Mutating an antibody against a DUF1844 domain-containing protein

The target is a DUF1844 domain-containing protein from Actinomycetota: MSNTPDPENSRTNKTNEAGQEKLAELDRLRNEILSSSPEIVIANHCFGLFELAAIYLSDSPPRLRDATLAIDALAGLAGSIKGRLGEYELEILDGISQLRLAFVQMSTLSTETAKTD

The starting antibody Fv, numbered sequentially along each chain, is: VH: EVQLQESGPSLVKPSQTLSLTCSVTGDSITNDYWSWIRKFPGNKLEYMGYIYLDGIRFYHPSLKSRISITRDTSKNQYYLQLNSVTTEDTATYYCASGRPEVWGAGTTVTVSS VL: DIVLTQSPATLSVTPGDSVSLSCRASQSVLHYVHWYQQKSHESPRLLIKYASELHSGIPSRFSGSGSGTDFTLSINSVETEDFGMYFCQQALVFINTFGGGTKLEIK

Modelled complex:
């Protein structure tokens, strides 16, 4: 009915524009994933788990139980899809190996330094 | 602000080991990624590997048999060691923080008889 | 390996021109592309993160766009200090790769 511009009309248009931009952003994200090979998307998630485990190990004191959860999740994921990640499989396995080495180092240092009282 | 500076020899003979030092100021090398990247003649860049947080190392698969990245946290320095070099390893070597975010000035290494 | 192909290899322009540099990935890297500038005798400088995120301290005449396989770095009104090499990089997984670079030079 009203074609008269007013503050409420401007505010309504801004809210609708934000909603439309968010829906368009979500559609772009969905299409980005669907246009990508699942191997690359899954490898990126594995890299995220690698980083998570490393962050837990880096805390003072190291969060060893939480790091074990992340390492086991990554190893379980890699094991359940063995042979299906192409060139990324070796990188993921190498990452797991490096995390396990770091875990042993942090576990040993934590035990030795914590027993000085 | 983070600053990185590479140092080491500019000439290395084939079959020898290339050893470089990255000296870091403005942040601790126990935070974030600390990388080595090289640029070949012809502007091709190669991400060689990194040391992450409390010593997690990751190397490019093609270099894994002859590369080592180590550190000395008391000096806030980290190091590149590349064994059994050939003329194909002639490049400008950069150290860098993050993935990467801040780069060092670079040091040119020639591998020649 | 994910191959990044940058084009053109060389771009000759006059200061004040607006330009676009292309980076094409051999397979989707989602939005995980970074852009770097390297001037002669200087270290590389990060310009753009994650395809479109302007890095702190970088002039607003630089912008990035794209996702998946096709990415663009745009420079609005090139300044004399902008001449040099430009590299894209994918940062999706454990080992990253770089494009071959575009040289931006004065016409």

Every structure and every effect on binding described here is a computed prediction, not a measurement.

The starting design is the first reference. Its heavy-chain Y52 lies against target F50, E51 and A54, and its light-chain Y32 against target N44. What does heavy-chain Y52E + light-chain Y32F do?

Result: The mutant ranks far worse and is discarded. It cannot be placed reliably on the target, so its contacts are unknown. Trading an aromatic ring for a negative charge beside target E51 is a plausible cause, though the mutations are not separated.

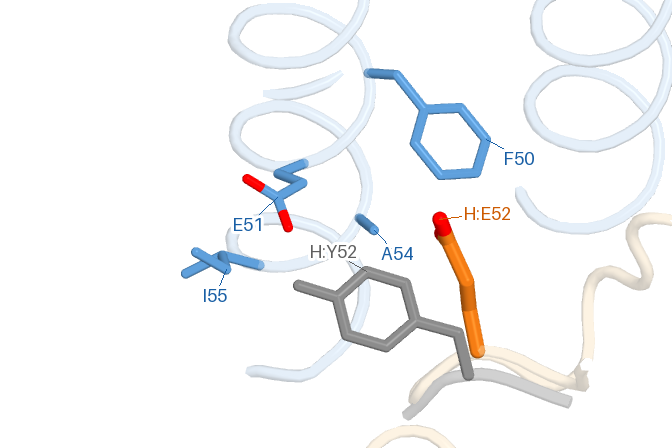
Heavy-chain Y52E, overlaid on the reference pose, with the old side chain gray, the new one orange and target F50, E51, A54 and I55 blue. Dashes in these pictures mark polar contacts in a single prediction; the discussion ignores those that don't recur across predictions.

Heavy-chain R57 grazes target Q98, while light-chain V93 rests against target A43 and Y88. How does heavy-chain R57K + light-chain V93G fare?

Result: The modelled interface improves, and this mutant becomes the reference. The lysine still grazes Q98, the glycine only brushes target N44 and F47, and light-chain L92 loses its backbone hydrogen bond to N44. These contacts do not explain the gain, and neither mutation can be credited alone.

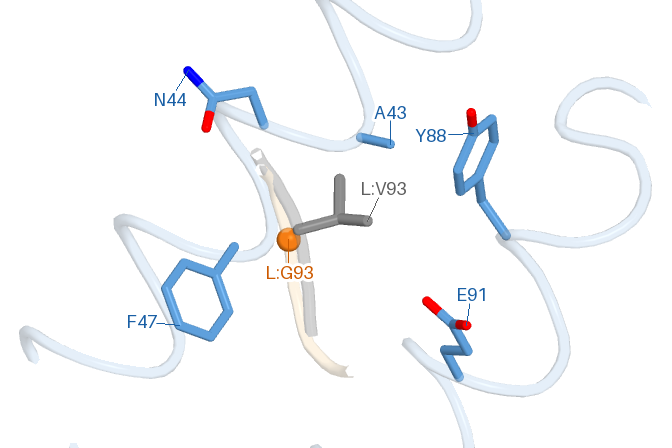
Light-chain V93G with target A43, N44, F47, Y88 and E91.

Light-chain Y32 now both touches target N44 and hydrogen-bonds to it. What follows from light-chain Y32N?

Result: The ranking hardly moves, and the reference stays. Asparagine keeps the bond without the ring's packing, while contacts elsewhere are both gained and lost. A polar partner for N44 may be all this position needs.

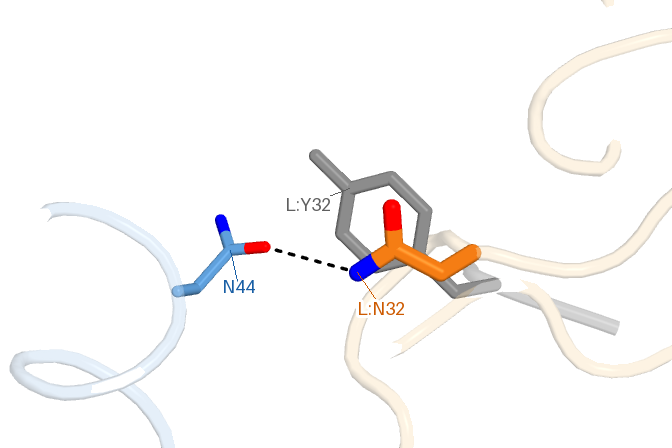
Light-chain Y32N beside target N44.

What is the effect of light-chain S28T, where the serine sits against target S36 and hydrogen-bonds to it?

Result: This mutant scores about level with the reference and is not kept. Threonine retains the hydroxyl and the bond, and reaches target I40 as light-chain L92 lets go of it. The exchange may simply cancel out.

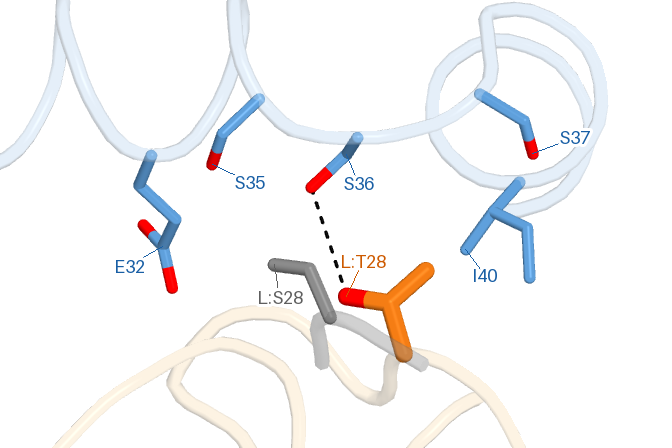
Light-chain S28T with target S35, S36, S37 and I40.

Light-chain L30 leans on target E32. How does its isomer compare in light-chain L30I?

Result: Predicted stability is essentially unchanged, so leucine stays. Isoleucine still meets E32, although light-chain H31 loses its backbone bond to that residue and light-chain Y32 its packing against target N44. Either branched aliphatic shape seems acceptable.

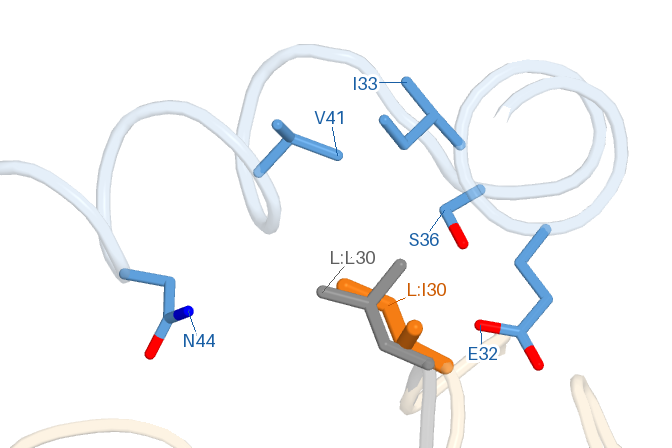
Light-chain L30I with target E32, S36, V41 and N44.

Heavy-chain G55 has no lasting contact with the target. What happens with heavy-chain G55A?

Result: The mutation is predicted to stabilize the complex and joins the reference. The new methyl group meets target L101 and A102. Nearby, heavy-chain Y52 gains hydrogen bonds to target S58 and the A54 backbone but leaves F50, and heavy-chain L53 leaves target A54 and I55. Covering a small hydrophobic patch probably supplies the benefit, perhaps helped by a less flexible loop.

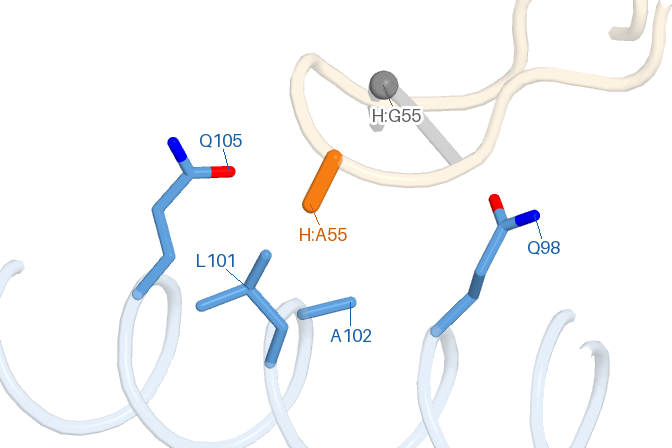
Heavy-chain G55A with target Q98, L101, A102 and Q105.

Heavy-chain Y33 touches target E51 and hydrogen-bonds to it. Where does heavy-chain Y33D rank?

Result: It ranks about the same, and the reference is retained. Aspartate makes no persistent target contact, while light-chain F94 picks up target G95. The tyrosine's bond apparently adds little, possibly because water can satisfy the glutamate equally well.

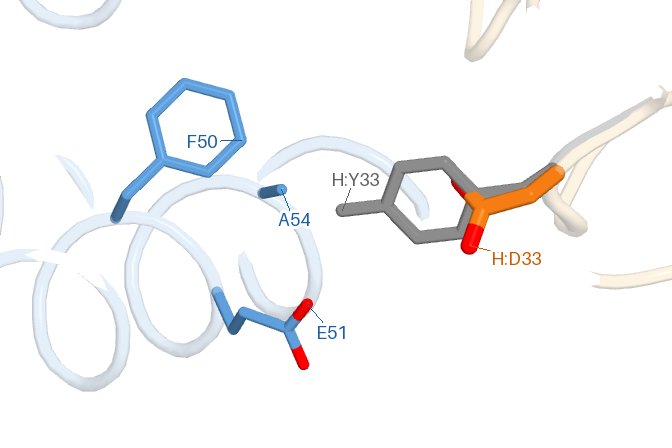
Heavy-chain Y33D with target F50, E51 and A54.

Heavy-chain A55 sits against target L101 and A102, and light-chain L30 now spans target E32, I40 and N44. What comes of heavy-chain A55V + light-chain L30P?

Result: The modelled interface deteriorates sharply, and both mutations are dropped. Valine keeps alanine's partners, but proline only skims E32, and light-chain Q27 loses a hydrogen bond to target Y88. Proline may cost packing and distort its loop, although crowding by valine cannot be excluded.

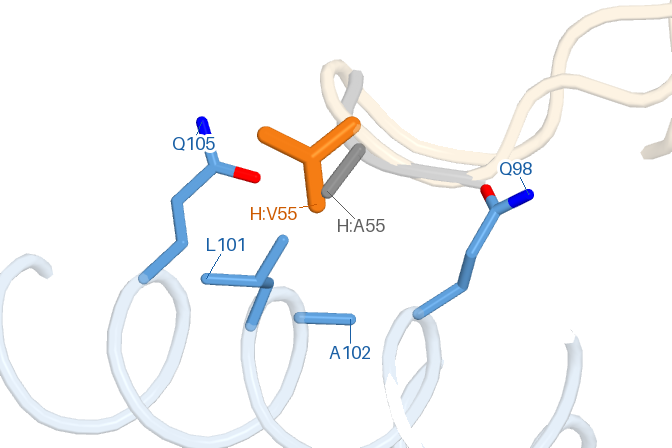
Heavy-chain A55V with target Q98, L101, A102 and Q105.

Light-chain G93 lightly touches target F47 and E91. Light-chain F94 lies against target F47, F50 and E91, with a backbone hydrogen bond to E91. What does light-chain G93N + F94H do?

Result: The mutant scores above the reference and replaces it. Asparagine fits against target F47, Y88 and E91 and hydrogen-bonds to E91, while histidine preserves the phenylalanine's contacts. Heavy-chain F58 gains target D94, though heavy-chain Y33 loses its hold on target E51 and heavy-chain Y52 its bond to target A54. The asparagine's contacts are a likely source of the gain, but histidine may contribute.

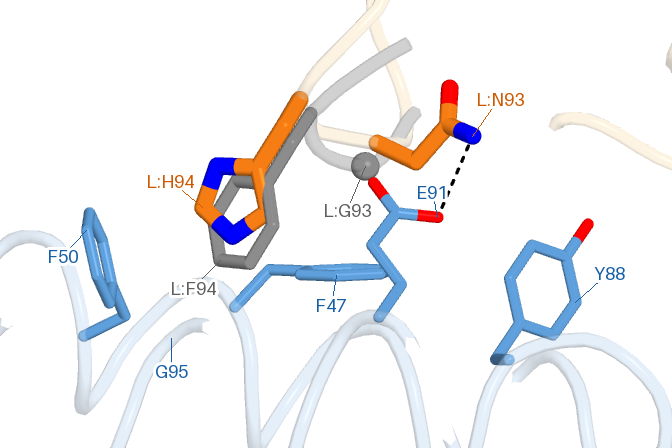
Light-chain G93N + F94H with target F47, F50, Y88 and E91.

Light-chain L30 covers target E32, I40 and N44, and light-chain H31 holds E32 by packing and by backbone and side-chain hydrogen bonds. How does light-chain L30S + H31N compare?

Result: It scores far below the reference, which stands. Serine makes only glancing contact with target E32 and S36, and asparagine touches E32 without the hydrogen bonds. Losing nonpolar bulk and polar anchoring together probably loosens this edge of the interface.

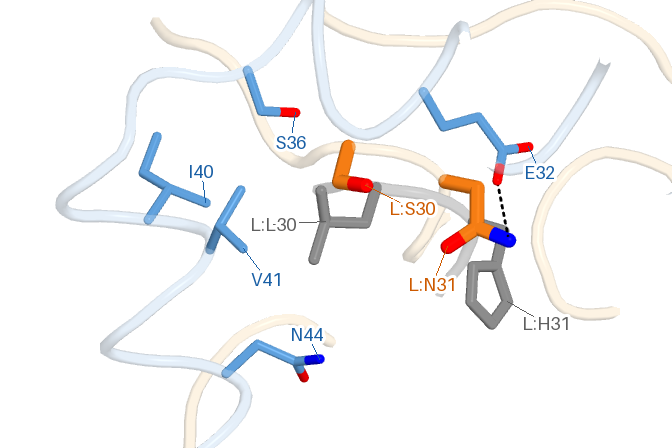
Light-chain L30S + H31N with target E32, S36, I40 and N44.

Heavy-chain Y52 now contacts target A54 and S58 and hydrogen-bonds to S58. What is the effect of heavy-chain Y52W?

Result: The modelled interface is about as good as before, and tyrosine stays. Tryptophan lies against target A54 and I55 and still bonds to S58, as heavy-chain N31 now does too. An aromatic ring with a hydrogen-bond donor seems to suit the site, with no evident reward for extra size.

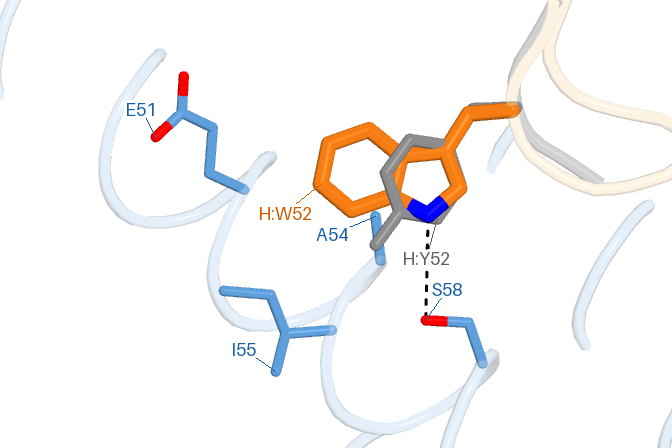
Heavy-chain Y52W with target E51, A54, I55 and S58.

Heavy-chain F58 nestles among target F50, D94, G95 and Q98, while light-chain Y32 touches and bonds to target N44. What happens with heavy-chain F58Y + light-chain Y32G?

Result: The pair is predicted to destabilize the complex greatly and is rejected. Neither new residue stays in contact with the target, and light-chain L30 slips off target E32. Glycine cannot offer the side-chain bond that asparagine preserved, and the added hydroxyl may not fit where phenylalanine sat. Either could account for the loss.

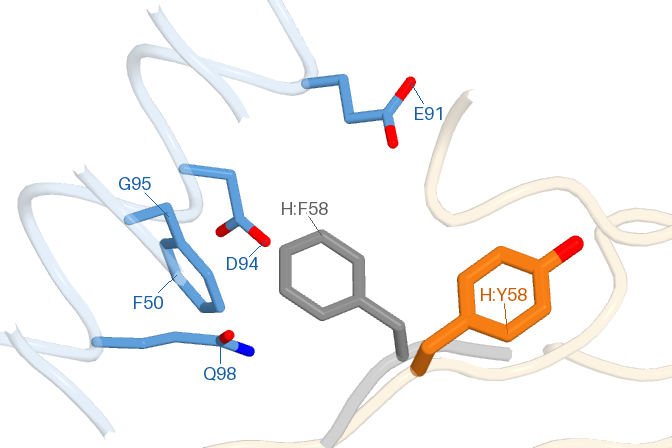
Heavy-chain F58Y with target F50, D94, G95 and Q98.

Light-chain S28 bonds to target S36, and light-chain N93 meets target F47, Y88 and E91, bonding to E91. How does light-chain S28R + N93Y fare?

Result: This mutant ranks worse and is set aside. Arginine touches target S35 and S36 but moves its hydrogen bonding to S35. Tyrosine keeps the asparagine's neighbors without the E91 bond, and light-chain Q27 loses its bonds to target E87 and Y88. One or both bulkier residues may disturb this polar network.

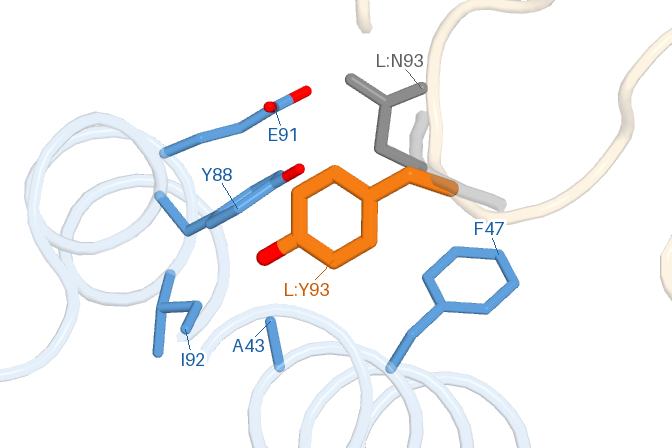
Light-chain N93Y with target A43, F47, Y88 and E91.

Heavy-chain Y33 now only brushes target F50 and E51, whereas heavy-chain F58 contacts target F50, D94, G95 and Q98. What follows from heavy-chain Y33P + F58M?

Result: The modelled interface deteriorates, leaving the reference in place. Proline has no stable target contact, and methionine keeps F50, G95 and Q98 but misses D94. Since the tyrosine was dispensable earlier, the cost more likely comes from losing phenylalanine's flat ring or from proline constraining the backbone.

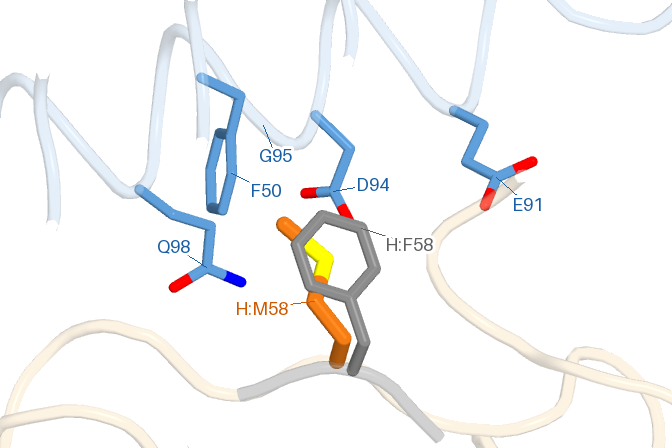
Heavy-chain F58M with target F50, D94, G95 and Q98.

Heavy-chain Y52 rests on target A54 and bonds to S58, and heavy-chain L53 lies against target L57, S58 and M106. Where does heavy-chain Y52W + L53R rank?

Result: It ranks far worse and is not carried forward. Tryptophan touches A54 and S58 without a hydrogen bond, and arginine retains only M106. Because Y52W alone was neutral, L53R is the probable cause, by itself or in combination. A long charged side chain seems ill suited to this largely hydrophobic patch.

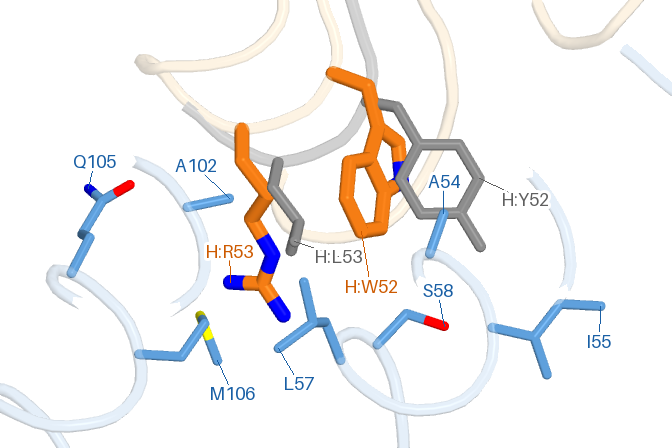
Heavy-chain Y52W + L53R with target A54, L57, S58 and M106.

Light-chain H31 touches and bonds to target E32, and light-chain H94 meets target F47, F50 and E91. What does light-chain H31S + H94F do?

Result: The mutant scores below the reference, so both histidines stay. Serine keeps the hydrogen bonds to E32 but loses the packing. Phenylalanine keeps histidine's contacts and adds target G95, while heavy-chain F58 loses target D94. Reduced cover over E32 may matter, but its effect cannot be separated from the return to phenylalanine.

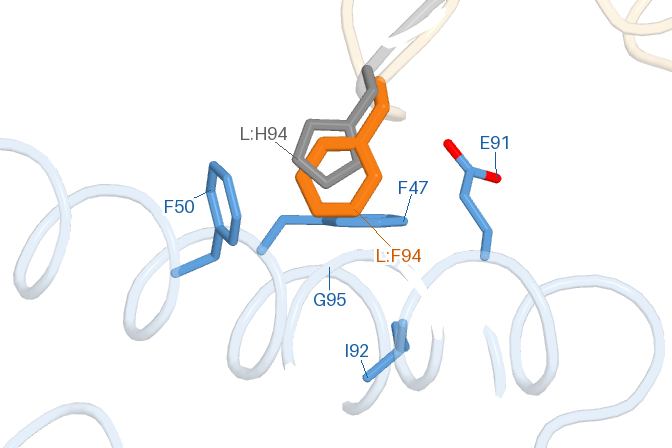
Light-chain H94F with target F47, F50, E91 and G95.

Heavy-chain F58 lies among target F50, D94, G95 and Q98, and light-chain L92 rests against target N44. What comes of heavy-chain F58H + light-chain L92Q?

Result: These mutations are predicted to destabilize the complex and are not kept. Histidine hydrogen-bonds to D94 but packs against only F50, while glutamine leaves N44 to touch and bond to target Y88. The new polar bonds apparently fail to repay the lost nonpolar contact.

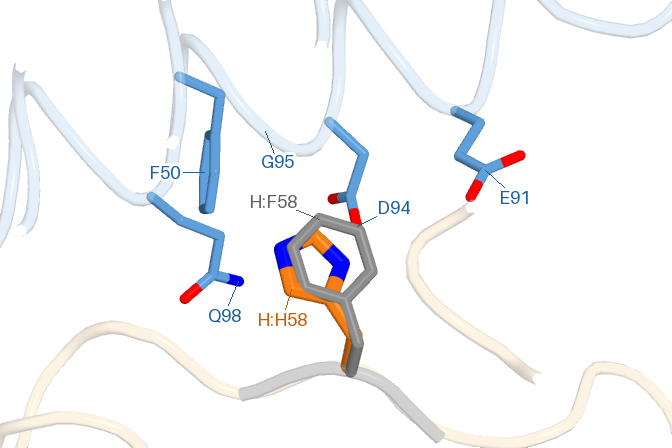
Heavy-chain F58H with target F50, D94, G95 and Q98.

The best design overall carries heavy-chain G55A + R57K and light-chain V93N + F94H, with N93 reached by way of glycine. It ranks far better than the start, and its interface is predicted with confidence.

Its sequence is: VH: EVQLQESGPSLVKPSQTLSLTCSVTGDSITNDYWSWIRKFPGNKLEYMGYIYLDAIKFYHPSLKSRISITRDTSKNQYYLQLNSVTTEDTATYYCASGRPEVWGAGTTVTVSS VL: DIVLTQSPATLSVTPGDSVSLSCRASQSVLHYVHWYQQKSHESPRLLIKYASELHSGIPSRFSGSGSGTDFTLSINSVETEDFGMYFCQQALNHINTFGGGTKLEIK

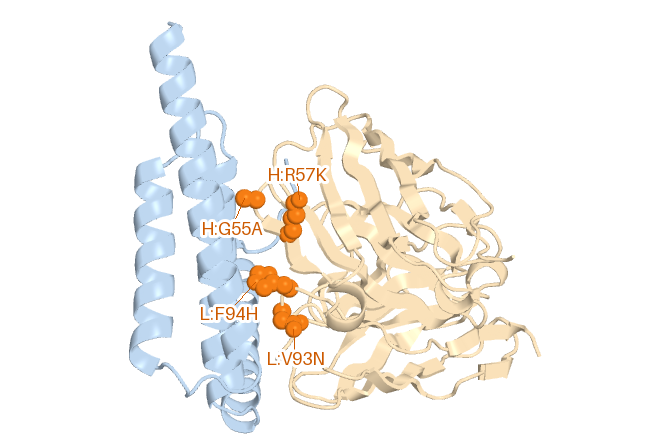
The final complex, with the target pale blue, the binder pale orange and side chains that differ from the start as orange spheres.

In the heavy chain, the predictions favor close, mostly nonpolar contact with the target's helices. That means an aromatic hydrogen-bond donor at 52 for target A54 and S58, leucine at 53 for target L57 and M106, and phenylalanine at 58 for the surface around target F50 and G95. Alanine at 55, facing target L101 and A102, is the only gain traced to a single mutation. Heavy-chain R99 forms a salt bridge with target E51, though its contribution is untested.

In the light chain, they favor leucine or isoleucine at 30 and histidine at 31 around target E32, a small hydroxyl residue at 28 for target S36, and a hydrogen-bonding side chain at 32 for target N44. Asparagine at 93 with histidine at 94 suits the patch formed by target F47, Y88 and E91.

The predictions argue against glutamate at heavy-chain 52, arginine at heavy-chain 53, replacing heavy-chain F58, and stripping light-chain 30 to 32 down to serine, proline or glycine. These warnings come from paired mutations, so each is an inference.